The target is a YigZ family protein: MQTSYKTVYAGGTSEIIEKKSRFIATVIPIKSEEEALSFIEQMKKKNWDASHNCSAYVLGLNQELQRCSDDGEPSKTAGRPMLDILLGEGIHNTAVVVTRYFGGTLLGTGGLVRAYQSAAKEGLANSIIIEKHFGKQYEITTDYNGIGKLQYIAGTMNLTILSTDYTDIVKATLLIPPDAFGSFQKKITEATNGRAVMEELADVYYAFLDQEILIENA

We start from this nanobody, numbered sequentially along its chain: QVQLVESGGGLVQAGGSLTLSCVASGRIFRRPVMGWFRQAPGKEREFVAAIWRVIDETNYADSVKGRFTISRDDAKNTVYLQMNSLKPEETAVYYCAAGSEFRFDTTAEAYDYWGQGTQVTVSS

Predicted structure:
């Protein structure tokens, strides 16, 4: 379960209009429930003149903390539908507020559910979503003959070489998913006749965005 | 590879004005919050101002409210700090930063990316 998860890198906004009501979604990444609650409070203050500021948020590697609020809409017509969008999209560590300005025409329960879900879904579509993967950083120490073999093995296994330091010896830092470690270790050991030395550095989550790698400690 | 670059620092008389600029890469500029911090010699880095991208909100240290204004220009990936009525005690290196911690936008540890800083010197 903790091998990968999706989260928001950069939040977005959306607006839909349904029977003259405006539904405005605002999406942000969050790291804690305190952050989500502060965001919701600020949205209510900013949009004091709105009919409702409905919310949903999800936290944890297994989406284990889940909260939502209808903020005066009929029960389960706003917050729960929005939460269901986050859960169904597999999104973690994210908060959504959908602010409604009543337009004078009632939507009924089904209309509200669809409008809040559409707003939340569009807000996510306008966000930058990344997938974070669990992996281990390793430092491999080898000689100049070994680095070419390391590069070949990493390439064929689709492993990322984060850096290579060329001195009198070569030190390369790799990201290795746990399920690839045994195969990689066997291949580099055989290719270098046991001379490559592997040292575990850190457990990390990493993601690719705009062909760059983002890394954080796990 | 330079991710955040401050400019606009310099020497100014007390009561004067300066505008600081911070140019960020597009990826960094899209972080949820951009902020300004400052550090005087021998002191801890302290919060000055922050601006949130999606919420379109600003936050200021009490000591600068009414005199400093943070703003952003999305077309230029640039954040500005307009500093008016400057005081000698505001002499410091000013740093631009980017982060994601909504509740902790005043806490330096909550920011992931930092510039190298620009010196502001306010003479009496």

Nothing here has been measured: the structures and the effects on binding are all computed predictions.

Our first design makes the mutation S100N in CDR3, and it is predicted to weaken binding. S100 hydrogen-bonds to target K31, and the longer asparagine may fit that spot less well, though this design cannot be placed reliably on the target. The starting nanobody remains our reference, the design to beat.

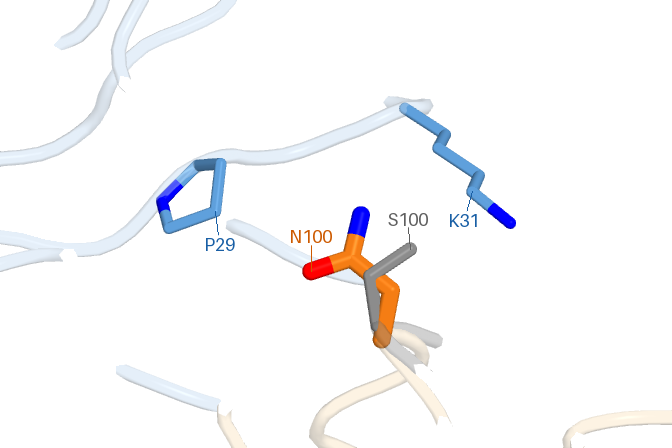
S100N beside target P29 and K31, with the old side chain in gray, the new one in orange and target residues in blue. The close-ups each come from a single predicted structure, whose polar contacts are dashed; the text goes by what most predictions agree on, which may be fewer bonds.

Next comes S100N/R103T, also predicted to weaken binding. R103, further along CDR3, lies against target E34 and E35 and hydrogen-bonds to S38. Threonine offers less reach and no charge, but with no dependable structure, and S100N already unfavorable alone, we cannot blame it. The reference stands.

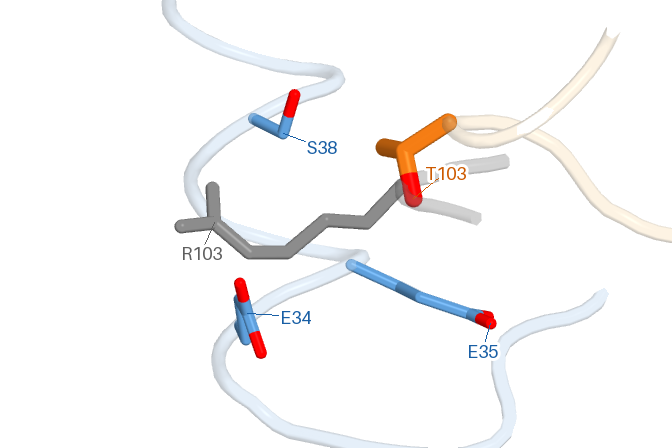
R103T with target E34, E35 and S38.

With E101Y/R103N, both in CDR3, binding is predicted to weaken sharply. Tyrosine cannot make the salt bridge that E101 forms with target K31, and asparagine removes a positive charge beside target E34 and E35. Either loss could matter, and where the new side chains would sit is uncertain.

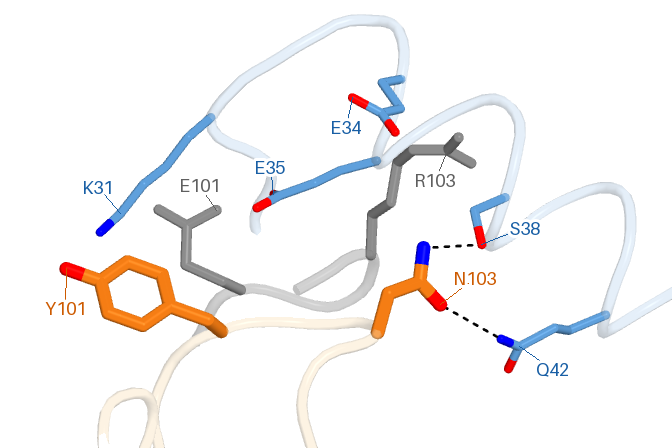
E101Y/R103N near target K31, E34, E35, S38 and Q42.

I55W/F102L pairs CDR2 with CDR3 and is predicted to weaken binding greatly. Both original residues touch target F39, and F102 also spreads over E35, S38 and Q42 on the same helix. Tryptophan may be too bulky, or leucine may cover less than the ring does; no trustworthy arrangement emerges to tell us which.

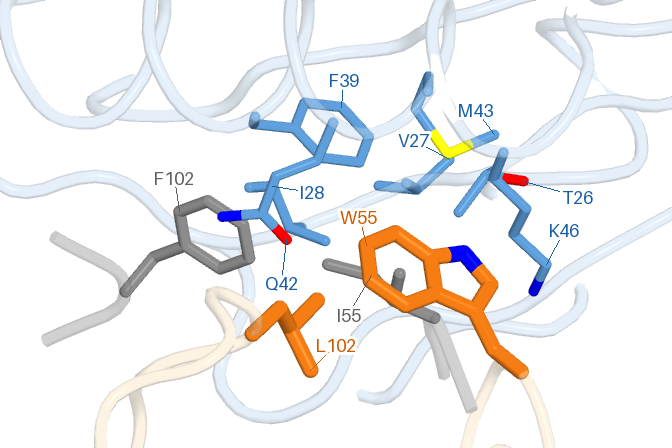
I55W/F102L among target residues including I28, F39, Q42 and K46.

Now take P32I/E101R, in CDR1 and CDR3, which is predicted to strengthen binding. Position 32 shifts its contact from target P29 to target I28. At 101, glutamate pairs with target K31 while sitting near the like charge of E35; arginine reverses this, bridging to E35 while lying near K31. Elsewhere, binder R27 gains a hydrogen bond to target Y9, and binder R30 trades its salt bridge with target D210 for a bond to the backbone of N126. This design cannot separate the mutations, and both enter the new reference.

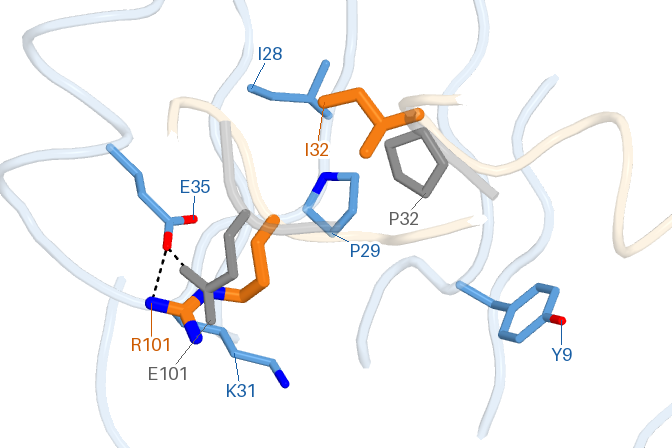
P32I/E101R with target Y9, I28, P29, K31 and E35.

On that background, the CDR3 pair R103L/F104G is predicted to weaken binding severely. In the reference, R103 rests on target S38 and F104 on target E35. Glycine removes a ring and loosens the backbone, which could unsettle the loop, but the modelled complex is too uncertain to confirm it. We keep neither mutation.

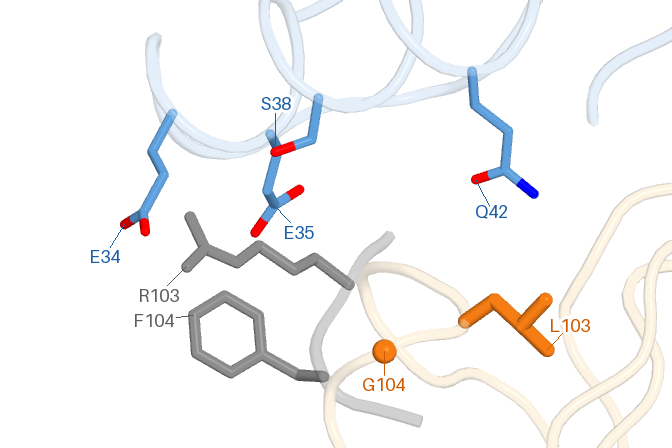
R103L/F104G, laid onto the reference's pose, beside target E34, E35, S38 and Q42.

Turning to CDR1, we have R31D/I32V, predicted to weaken binding by a wide margin. R31 lies against target Y9 and hydrogen-bonds to its backbone, while I32 touches target I28. Aspartate's side chain cannot donate a hydrogen bond, and valine shortens a nonpolar contact. These are plausible costs, although we have no firm placement to inspect.

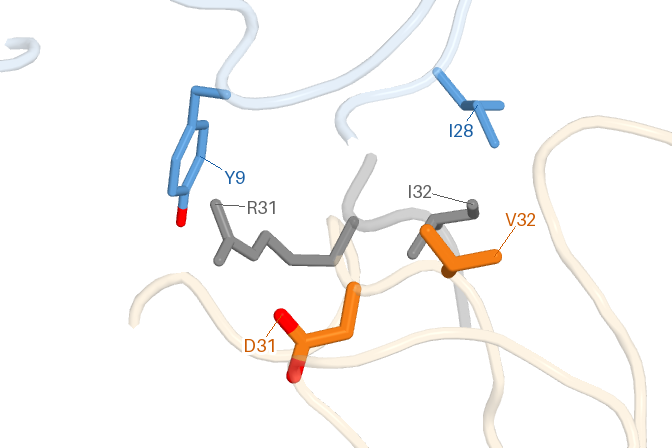
R31D/I32V with target Y9 and I28.

S100N returns on the current reference, and here it is predicted to strengthen binding. The serine now only grazes target P29 and K31, whereas asparagine reaches the backbone of target Y9 with a hydrogen bond and settles against P29. Why the reversal? Perhaps because the serine no longer has a hydrogen bond to give up. The reference becomes P32I/S100N/E101R.

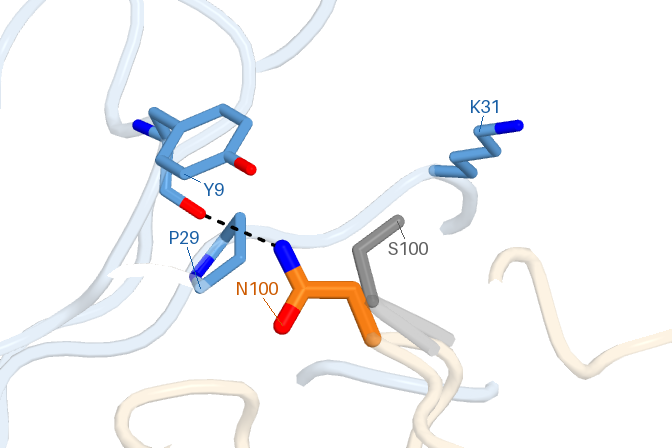
S100N with target Y9, P29 and K31.

For I28W/F104N, in CDR1 and CDR3, the prediction is much weaker binding. The binder's I28 only brushes target Y9, and F104 leans on target E35. Tryptophan adds considerable bulk, while asparagine replaces an aromatic ring with a small polar group. Without a credible bound structure, the contacts cannot say which matters more.

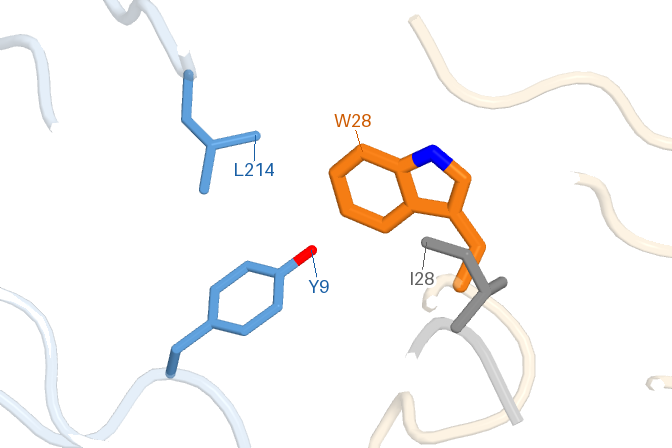
Binder I28W near target Y9 and L214.

Within CDR3, N100V/F102H is predicted to weaken binding substantially. Valine's side chain cannot keep the hydrogen bond to target Y9. Histidine puts a smaller, more polar ring where F102 meets target I28, S38, F39 and Q42, a partly hydrophobic patch. Both could contribute, though this design's position on the target is unresolved.

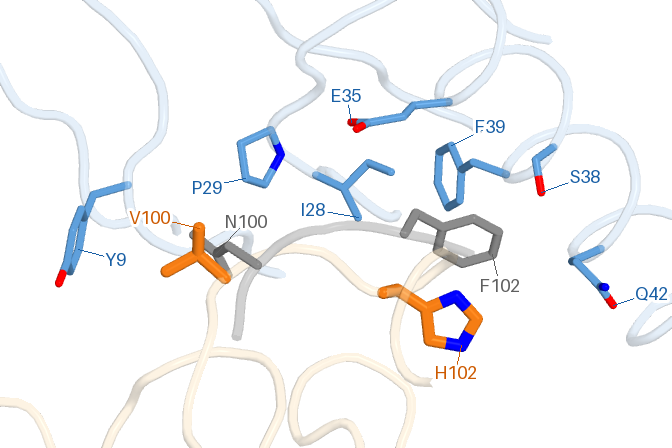
N100V/F102H with target Y9, I28, P29, E35, S38, F39 and Q42.

The CDR2 mutation R53M is predicted to weaken binding. Arginine hydrogen-bonds to the backbone of target G11; methionine has no side-chain donor and finds no lasting contact. Binder R27 also loses its hydrogen bond to target Y9 and its salt bridge to E212, so the cost may extend beyond one loop. We keep R53.

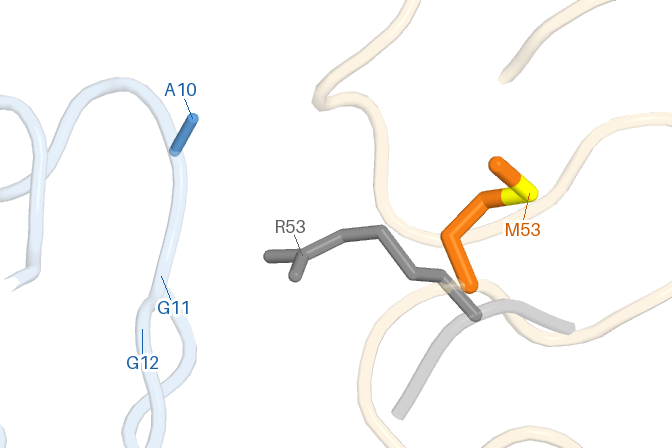
R53M beside target A10, G11 and G12.

What about R101E, which restores the starting residue? It is predicted to weaken binding. The salt bridge with target E35 gives way to neighboring negative charges, and contact with target K31 disappears. Other contacts shift in both directions, but this single mutation suggests that arginine contributes in its own right, so it stays.

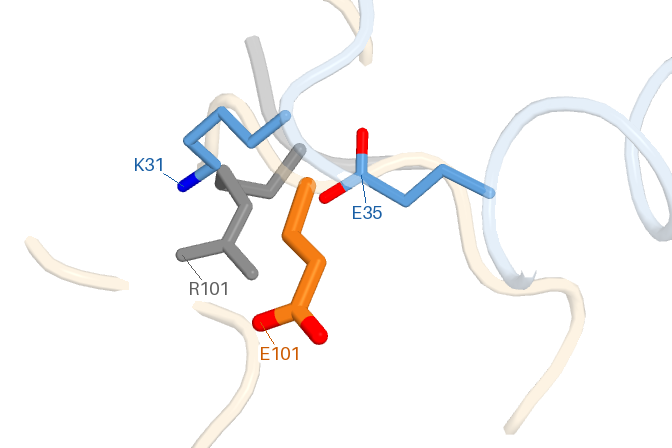
R101E with target K31 and E35.

Made by itself, R103T is predicted to weaken binding. Threonine still touches target S38 but lacks arginine's hydrogen bond to it, and binder R30 loses its bond to target N126. The short, branched side chain may simply offer this helix too little. The reference is unchanged.

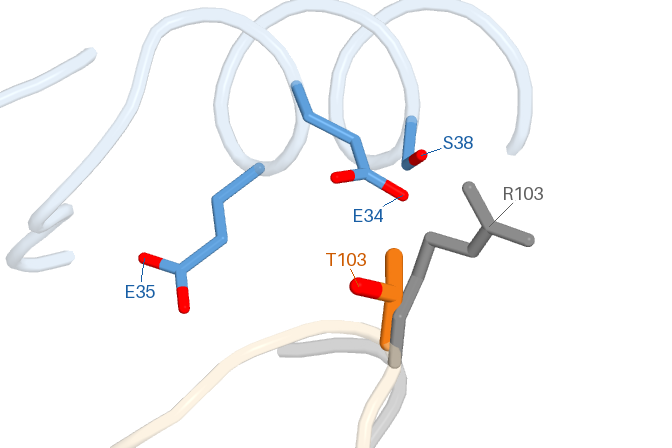
R103T near target E34, E35 and S38.

E57Q/F102N, in CDR2 and CDR3, is predicted to weaken binding markedly. E57 only skims target Q42 and K46, whereas F102 sits against target I28, S38, F39 and Q42. Losing the ring is the likelier cause, but the mutations come together and yield no reliable structure.

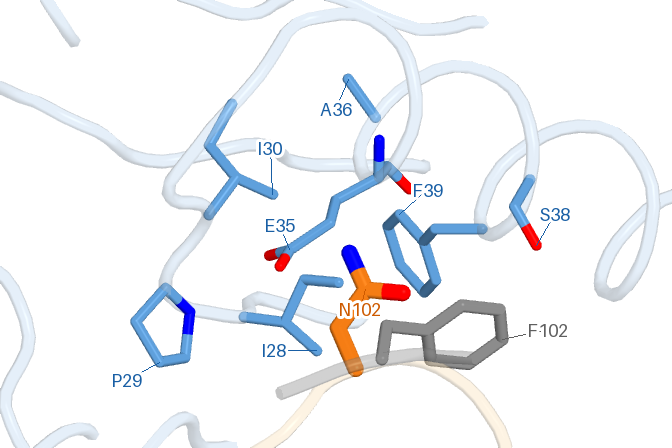
F102N among target residues including I28, E35, S38 and F39.

R103L/A110D, both in CDR3, is predicted to strengthen binding. Leucine gives up the hydrogen bond to target S38 and lies against E34 and E35, presumably along their nonpolar portions. Position 110 has no persistent target contact before or after, yet binder Y113 now meets target Y9 and hydrogen-bonds to E212. The loop may have adjusted, though neither mutation can take sole credit. Both join the reference, which hints that glycine is the larger problem in R103L/F104G.

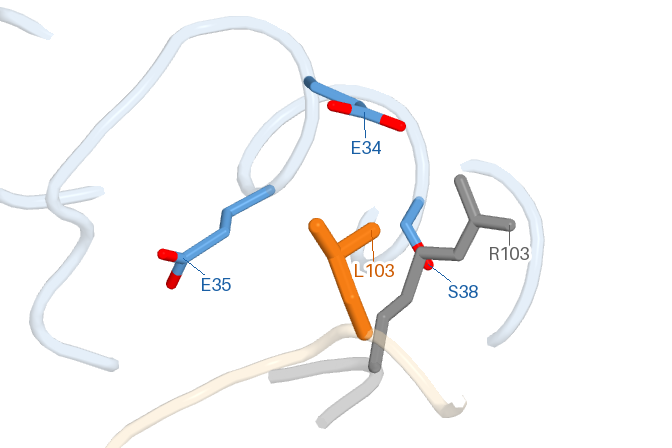
R103L with target E34, E35 and S38.

Our best design overall is therefore P32I/S100N/E101R/R103L/A110D, predicted to bind far more strongly than the start, with a confidently modelled interface: QVQLVESGGGLVQAGGSLTLSCVASGRIFRRIVMGWFRQAPGKEREFVAAIWRVIDETNYADSVKGRFTISRDDAKNTVYLQMNSLKPEETAVYYCAAGNRFLFDTTAEDYDYWGQGTQVTVSS

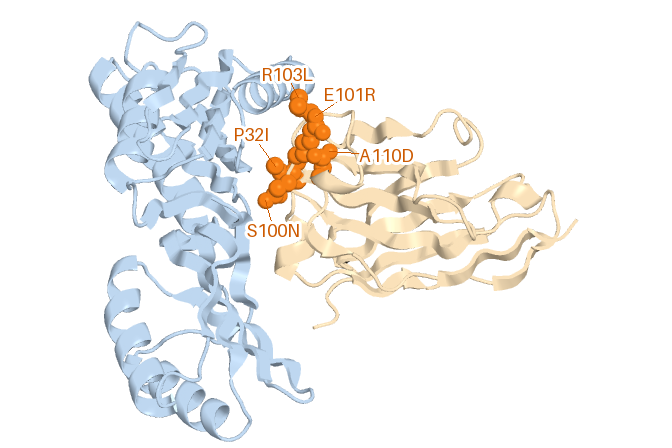
The final complex, with the target in pale blue, the binder in pale orange and side chains that differ from the start as orange spheres.

So what does this target want? Around target Y9, the predictions favor hydrogen bonds combined with close packing: binder R27, R31 and Y113 supply both, and N100 bonds to the backbone, an advantage seen only once P32I/E101R is present. R27 also pairs with target D210 and E212, while binder R30 bonds to the backbone of target G11 and N126.

Along the target helix from E34 to K46 and the neighboring strand, they favor hydrophobic side chains: binder F102 in the middle, supported by I32, V54, I55, L103 and F104. They also prefer arginine to methionine at binder position 53 and to glutamate at 101, although neither arginine is among the final model's steady contacts.

What they disfavor is a negative charge at 101 beside target E35, and threonine at 103. Every design replacing binder R31, F102 or F104 is also predicted to bind much more weakly, so these are best kept, bearing in mind that each replacement comes with a second mutation.